# Fitting a helical minibinder to a CBS domain-containing protein

How can a binder cover a greasy patch without stranding the charged groups beside it? This site, on a CBS domain-containing protein from Bacillaceae, places valine and leucine next to aspartate, lysine and arginine. Burying hydrocarbon generally helps binding, while taking water away from a charge has a cost.

Target sequence: MKVAEVMTADVDCCTPENSCTEAAVKMKDLDVGVIPICENEKLLGIITDRDIVVKGLANNLSGESSISKLMTNDVVSGTKEMSVEEAANIMSQHQIRRLPIVENDKLVGIVSLGDLAVSHQSDEKSGKTLENISVPAEPNK

Starting 72-residue minibinder: SSSSEEARIREASRLLAHILLGMKEAEESDPEDRRAIVERIDRLFELLESMDPDAREAYRRAREELLRRFRQ

Backbone model:
């Protein structure tokens, strides 16, 4: 199963000019800990609630400060053609619960751990399981 | 469980939003009204700090910067 089949194409973003407060309120309203930062549909970065605290408040930045001061341009993202298994591995490796999906640097969707969990159960019903990707195999296999 | 982890993330983001909104309120308030707002924010920070032990020192530092800012 591919990410394009389970992703949400209607992505809620911030712009780089949004304040830390605006980003945090959006996170609260969407029940998420991360928001993509976009301009002209181009994915520029992400901002997390942890980033706001660790990079912002701990360095005496105001909640009215622009999130562009905190964001990183080295964004972990996936592709539409990526399998849900590959996306889950990336998300586990980077400890993220939402993965932006890009095509030609443009944000085209987002996938959550919940979306992947539902598709994982569907794959198990089809007779193919994901257990051999997440669990250490016996050493001789 | 993943359900428990999602609940923690939702609560942490909720606490952060209330902290930042409270900071804005404190900045816009007269000094005599500010103390109650800052005490509320401080309690929210304690809760947020407890929910992410791996970043506890960063949260504690952020809380100390907050208190320094509004002690004036």
């Amino acid at each position: 199963m591919k990410v394009a089949e389970v992703m949400t194409a209607d992505v809620d973003c911030c712009t780089p000019e949004n304040s830390c407060t605006e980003a945090a309120v959006k996170m609260k309203d969407l029940d998420v800990g991360v928001i993509p930062i976009c301009e002209n549909e181009k994915l520029l970065g992400i901002i997390t609630d942890r980033d706001i605290v660790v990079k912002g408040l701990a360095n005496n930045l105001s909640g009215e400060s622009s999130i562009s001061k905190l964001m990183t341009n080295d964004v972990v993202s996936g592709t539409k053609e990526m399998s849900v298994e590959e996306a889950a591995n990336i998300m586990s490796q980077h400890q993220i619960r939402r993965l932006p999906i890009v095509e030609n640097d443009k944000l085209v969707g987002i996938v959550s751990l919940g979306d992947l969990a539902v598709s994982h159960q569907s794959d198990e019903k089809s007779g193919k399981t994901l257990e051999n990707i997440s669990v250490p195999a016996e050493p001789n296999k | 469980s993943s359900s428990s982890e999602e609940a923690r993330i939702r609560e942490a983001s909720r606490l952060l939003a209330h902290i930042l909104l409270g900071m804005k309120e404190a900045e816009e308030s007269d000094p005599e009204d500010r103390r109650a707002i800052v005490e509320r924010i401080d309690r929210l920070f304690e809760l947020l700090e407890s929910m992410d032990p791996d970043a506890r020192e960063a949260y504690r530092r952020a809380r100390e910067e907050l208190l320094r800012r509004f002690r004036q």

At the start, binder helix 1 lays L16, A17, L20 and L21 across the patch, while helix 3 meets the target between V53 and L61. All structures and binding effects here are computed, and none is an experimental measurement. Each mutant is made from and compared with the template, the best binder so far.

## 1. What does S50→E do in helix 2?

Prediction: The mutation is expected to reduce affinity, so it is dropped. Binder S50 has no steady target contact, yet with glutamate there the binder cannot be placed confidently. The contacts do not explain why.

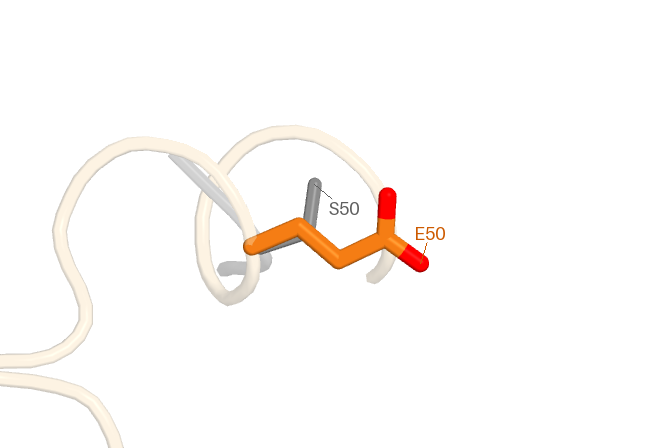
S50→E, with the old side chain gray and the new one orange; target residues, blue in other close-ups, are too distant to appear. Here and below, any dashes link polar atoms that lie close in one sampled model; the text counts only contacts that most of the models share.

## 2. How does I9→L/A62→V fare?

Prediction: The pair is computed to be unfavorable and is discarded. In the template, helix 1 residue I9 rests against target R97, and helix 3 residue A62 against target L57 and A58. The mutant's pose is uncertain. Branched valine may crowd helix 3, but either mutation could be responsible.

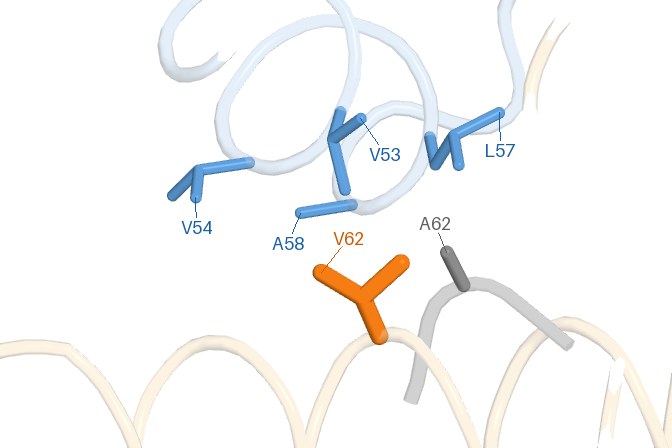
A62→V with target V53, V54, L57 and A58.

## 3. What follows from S13→N in helix 1?

Prediction: The predicted effect is negative, and serine stays. Binder S13 touches target M27 and hydrogen-bonds to target D49 and the V32 backbone. Asparagine's amide may fit these partners poorly, though the mutant gives no reliable pose to inspect.

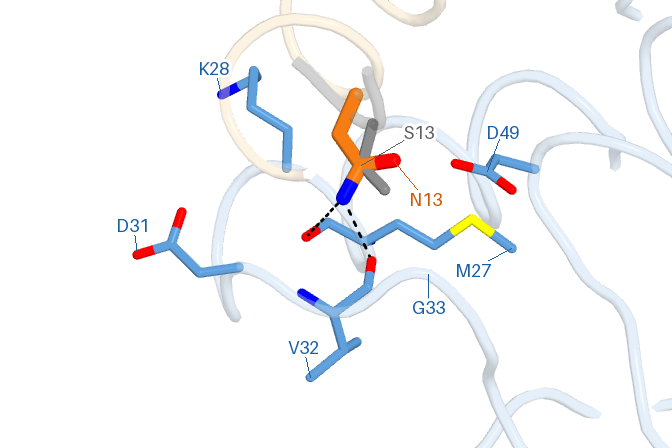
S13→N with target M27, K28, D31, V32, G33 and D49.

## 4. What about A55→M, in the loop before helix 3?

Prediction: This is expected to enhance affinity greatly, and the mutant becomes the template. Binder A55 grazes target R50, whereas methionine holds no steady contact, so direct packing does not explain the gain. Elsewhere, binder E5 gains a salt bridge to target R97, and binder L48 and Y59 meet target V53 and R50, respectively, while binder S13 loses its hydrogen bonds. The longer side chain may alter how the binder sits.

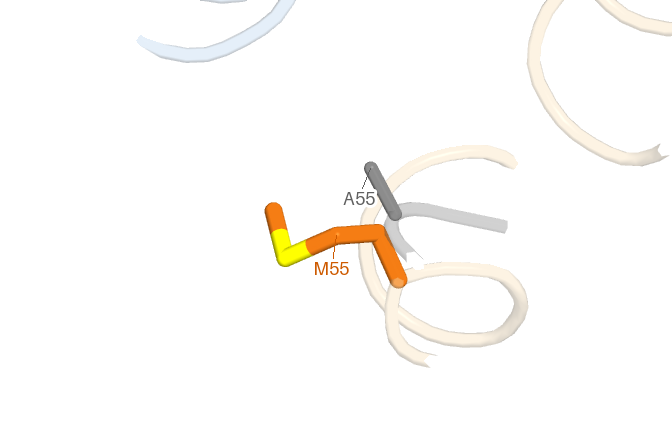
A55→M, with the old binder laid onto the new pose and no target residue near enough to draw.

## 5. How does S13→R/M51→V compare?

Prediction: The pair is computed to be favorable, and both mutations are carried forward. Where binder S13 only touches target M27, arginine forms salt bridges with target D31 and D49 and hydrogen-bonds to the V32 backbone. Binder position 51, in helix 2, has no steady contact before or after. A long cation joining two carboxylates plausibly explains the gain, although this mutant does not isolate it.

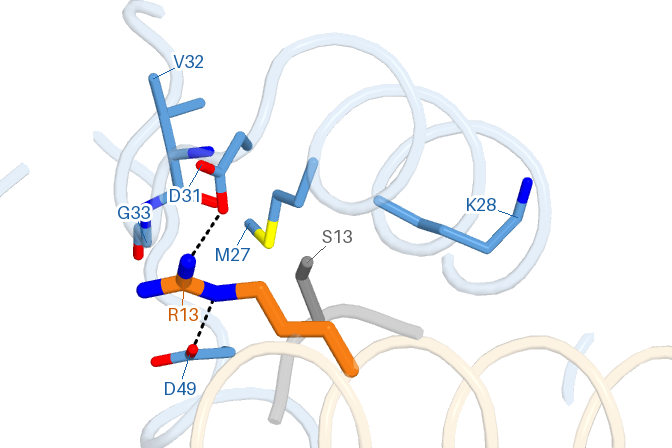
S13→R with target D31, V32, D49 and their neighbors.

## 6. What happens with A62→Y in helix 3?

Prediction: The predicted effect is strongly negative, so alanine remains. Tyrosine trades alanine's contact with target A58 for target L57. The pose shifts, and binder L16 leaves target A24 and I52. The ring is probably too bulky for this close approach between helices.

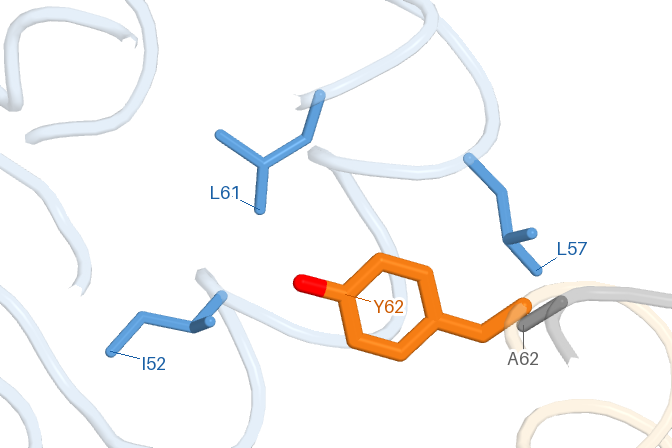
A62→Y with target I52, L57 and L61, the old binder laid onto the new pose.

## 7. Does R14→A in helix 1 change anything?

Prediction: Affinity is expected to stay about level, and the template stands. Both side chains lie against target K28, suggesting that this contact needs neither arginine's length nor its charge.

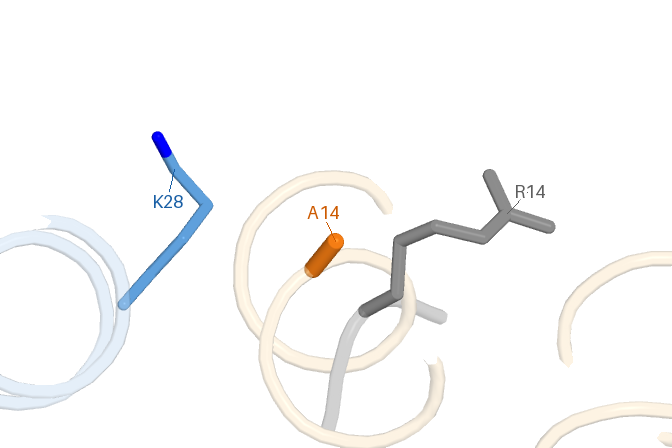
R14→A beside target K28.

## 8. What does L21→I/R61→S do?

Prediction: The pair is computed to be neutral and is not kept. In helix 1, binder L21 nestles against target T21 and V25, which isoleucine only brushes. Binder position 61, in helix 3, has no steady contact either way. The looser packing appears tolerable.

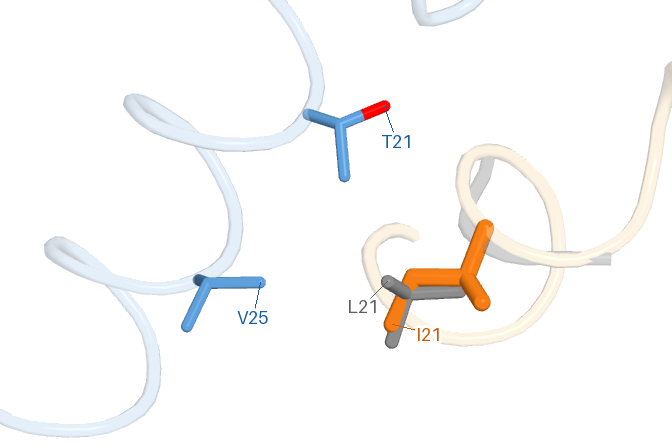
L21→I with target T21 and V25.

## 9. What comes of M55→A in the loop?

Prediction: The reversal is expected to reduce affinity sharply, so methionine stays. It only grazes target V54, as alanine does target R50. However, the pose shifts, and binder R13 loses its bonds to target D49 and the V32 backbone. Methionine again seems to act indirectly, by positioning the binder.

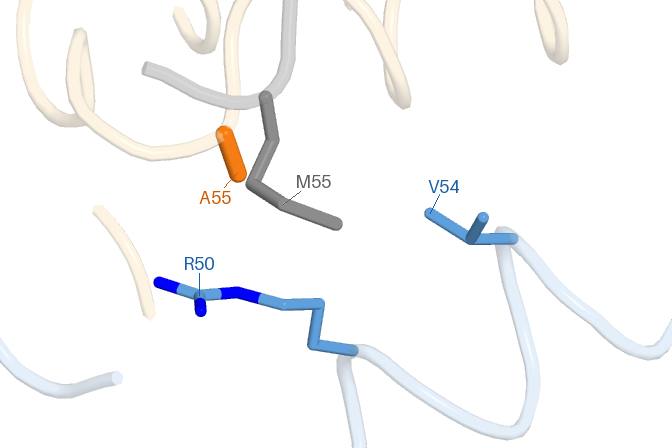
M55→A with target R50 and V54.

## 10. How does I9→R in helix 1 fare?

Prediction: The predicted effect is positive, giving a new template. Binder I9 has no steady partner, while arginine reaches target P139. Binder R13 adds packing against target G33 and D49, and binder L20 against target L57, though some other hydrophobic contacts lapse. The benefit could come from removing isoleucine as much as from adding arginine.

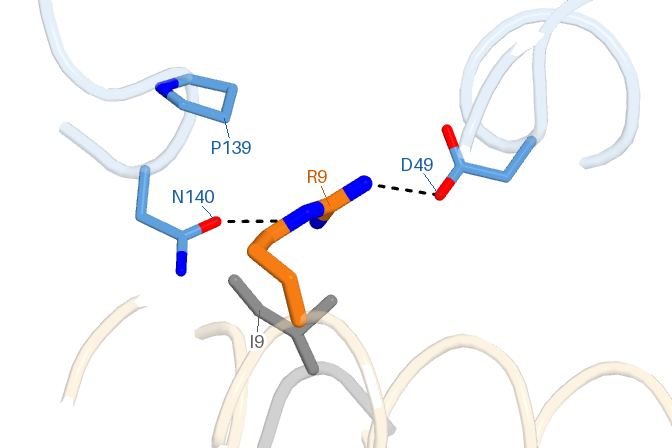
I9→R with target D49, P139 and N140.

## 11. What about R69→K in helix 3?

Prediction: Little change in affinity is expected, and arginine is retained. Binder R69 hydrogen-bonds to the side chain and backbone of target N60, whereas lysine keeps the charge but merely skims target S62. Those bonds may add little because water can replace them.

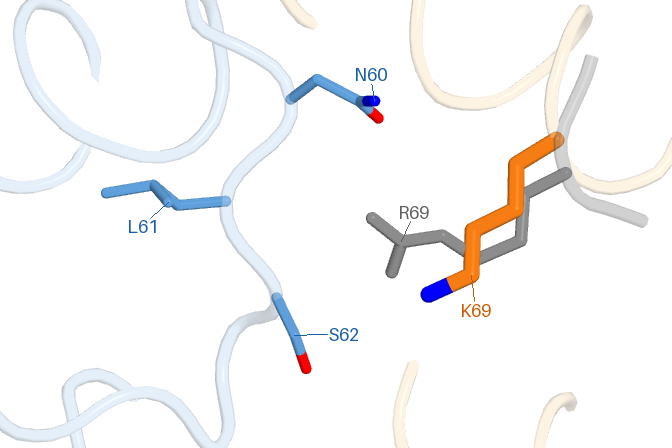
R69→K with target N60, L61 and S62.

## 12. What follows from E65→V in helix 3?

Prediction: The predicted effect is neutral, leaving the template as it is. Glutamate and valine both lean on target N60, so the negative charge seems dispensable.

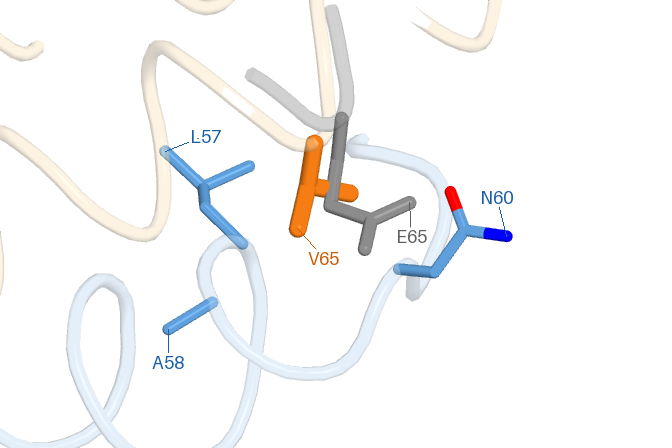
E65→V with target L57, A58 and N60.

## 13. What happens with R13→Y/L16→M in helix 1?

Prediction: This mutant is computed to be highly unfavorable and is discarded. In the template, R13 bridges target D31 and D49, while L16 sits against target D49 and V53. The mutant has no dependable pose. Neutral tyrosine cannot replace the salt bridges, a likely cause, but flexible methionine may contribute too.

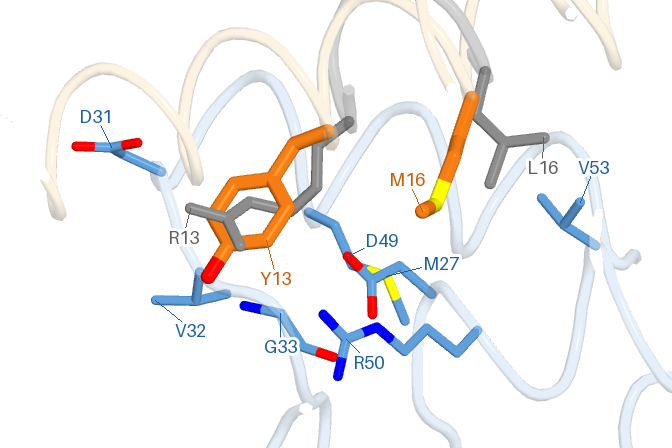
R13→Y/L16→M with target D31, V32, D49, V53 and their neighbors.

## 14. How does R61→E/E65→A in helix 3 compare?

Prediction: Computed affinity hardly moves, and neither mutation is adopted. Binder position 61 loses its hydrogen bond to the backbone of target A58, and position 65 keeps only glancing contact with target L57 and N60. Tolerance of a charge reversal alongside a truncation suggests that these positions contribute little.

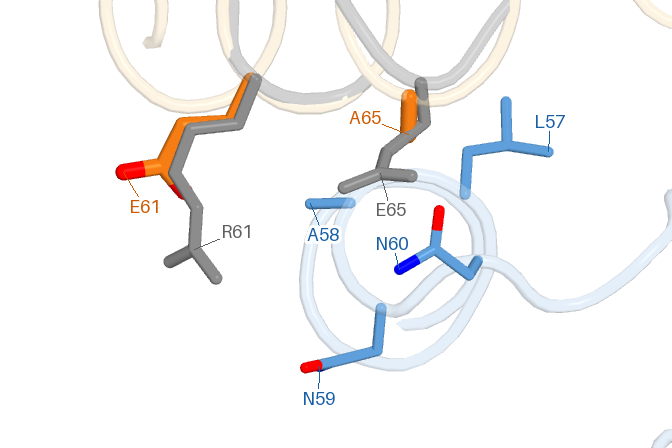
R61→E/E65→A with target L57, A58, N59 and N60.

## 15. What does A17→V do in helix 1?

Prediction: It is expected to reduce affinity, so alanine stays. Valine keeps alanine's contacts with target V25 and K28 and adds target A24, but binder L21 loses target T21 and V25. The extra methyl groups may prop the next helical turn away from the surface.

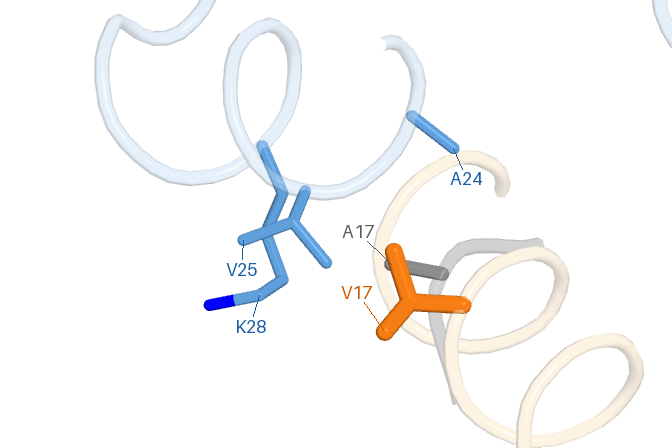
A17→V with target A24, V25 and K28.

## 16. What comes of E27→F/D54→S?

Prediction: The predicted effect is negative, and the pair is dropped. Binder E27, in helix 1, brushes target S62 and E64, while phenylalanine finds no steady partner. Binder loop position 54 has none in either form. Packing is redistributed, with binder L20 leaving target L57 and binder L16 gaining target A24, but the contacts implicate neither mutation clearly.

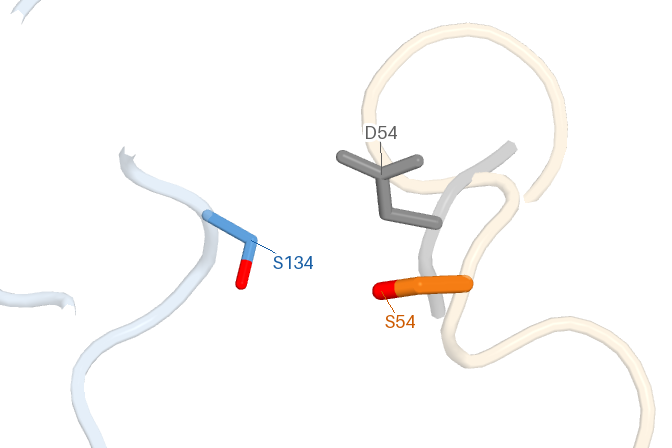
D54→S with target S134, the old binder laid onto the new pose.

## 17. How does M23→F in helix 1 fare?

Prediction: The swap is computed to be neutral, and methionine is kept. Phenylalanine gives up methionine's contact with target L57, but binder L66 now meets that leucine, perhaps compensating.

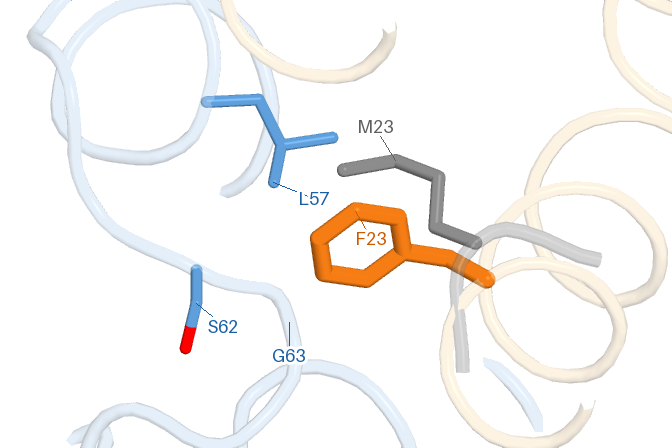
M23→F with target L57, S62 and G63.

## 18. What about R9→A in helix 1?

Prediction: No clear change in affinity is expected, so the template stands. Alanine loses the contact with target P139 at no evident cost. The earlier gain at binder position 9 may therefore owe more to removing a bulky hydrophobic side chain than to arginine itself.

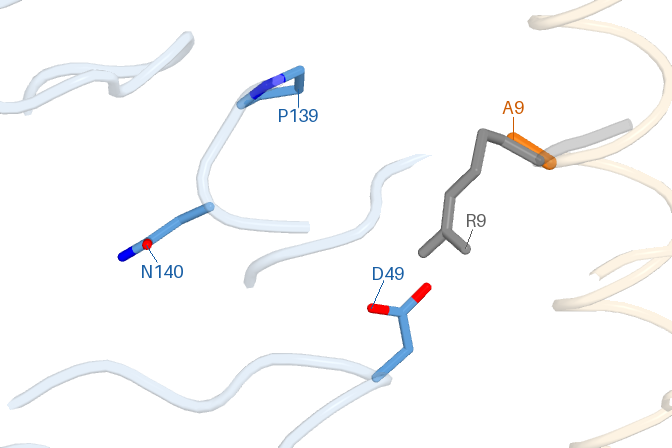
R9→A with target D49, P139 and N140.

## What does this target want from a binder?

The best design carries I9→R/S13→R/M51→V/A55→M. Its interface is modelled confidently, and its predicted binding is far better than that of the start.

Final sequence: SSSSEEARRREARRLLAHILLGMKEAEESDPEDRRAIVERIDRLFELLESVDPDMREAYRRAREELLRRFRQ

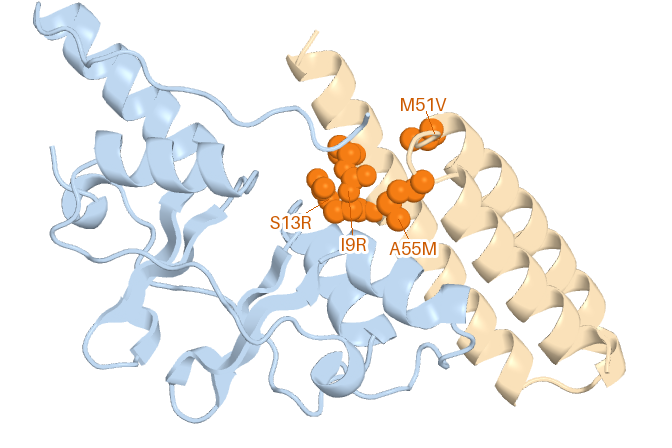
The final complex, with the target pale blue, the binder pale orange and side chains that differ from the start as orange spheres.

The predictions favor a long, positive side chain at binder position 13, between target D31 and D49, although arginine arrives and leaves only in double mutants. They also favor methionine at position 55, supported by mutations in both directions; in the final model it lies against target R50 and V53. Binder L16, L20, L21 and Y59 supply hydrophobic cover for target T21, V25, V53 and L57, though their individual contributions are not isolated.

Small alanine is preferred at binder positions 17 and 62, while positions 14, 23, 61, 65 and 69 tolerate the replacements tried, and position 9 accepts arginine or alanine. The predictions argue against adding bulk where the helices approach closely, against glutamate at binder position 50, and against changes that pull binder R13 away from its two aspartates.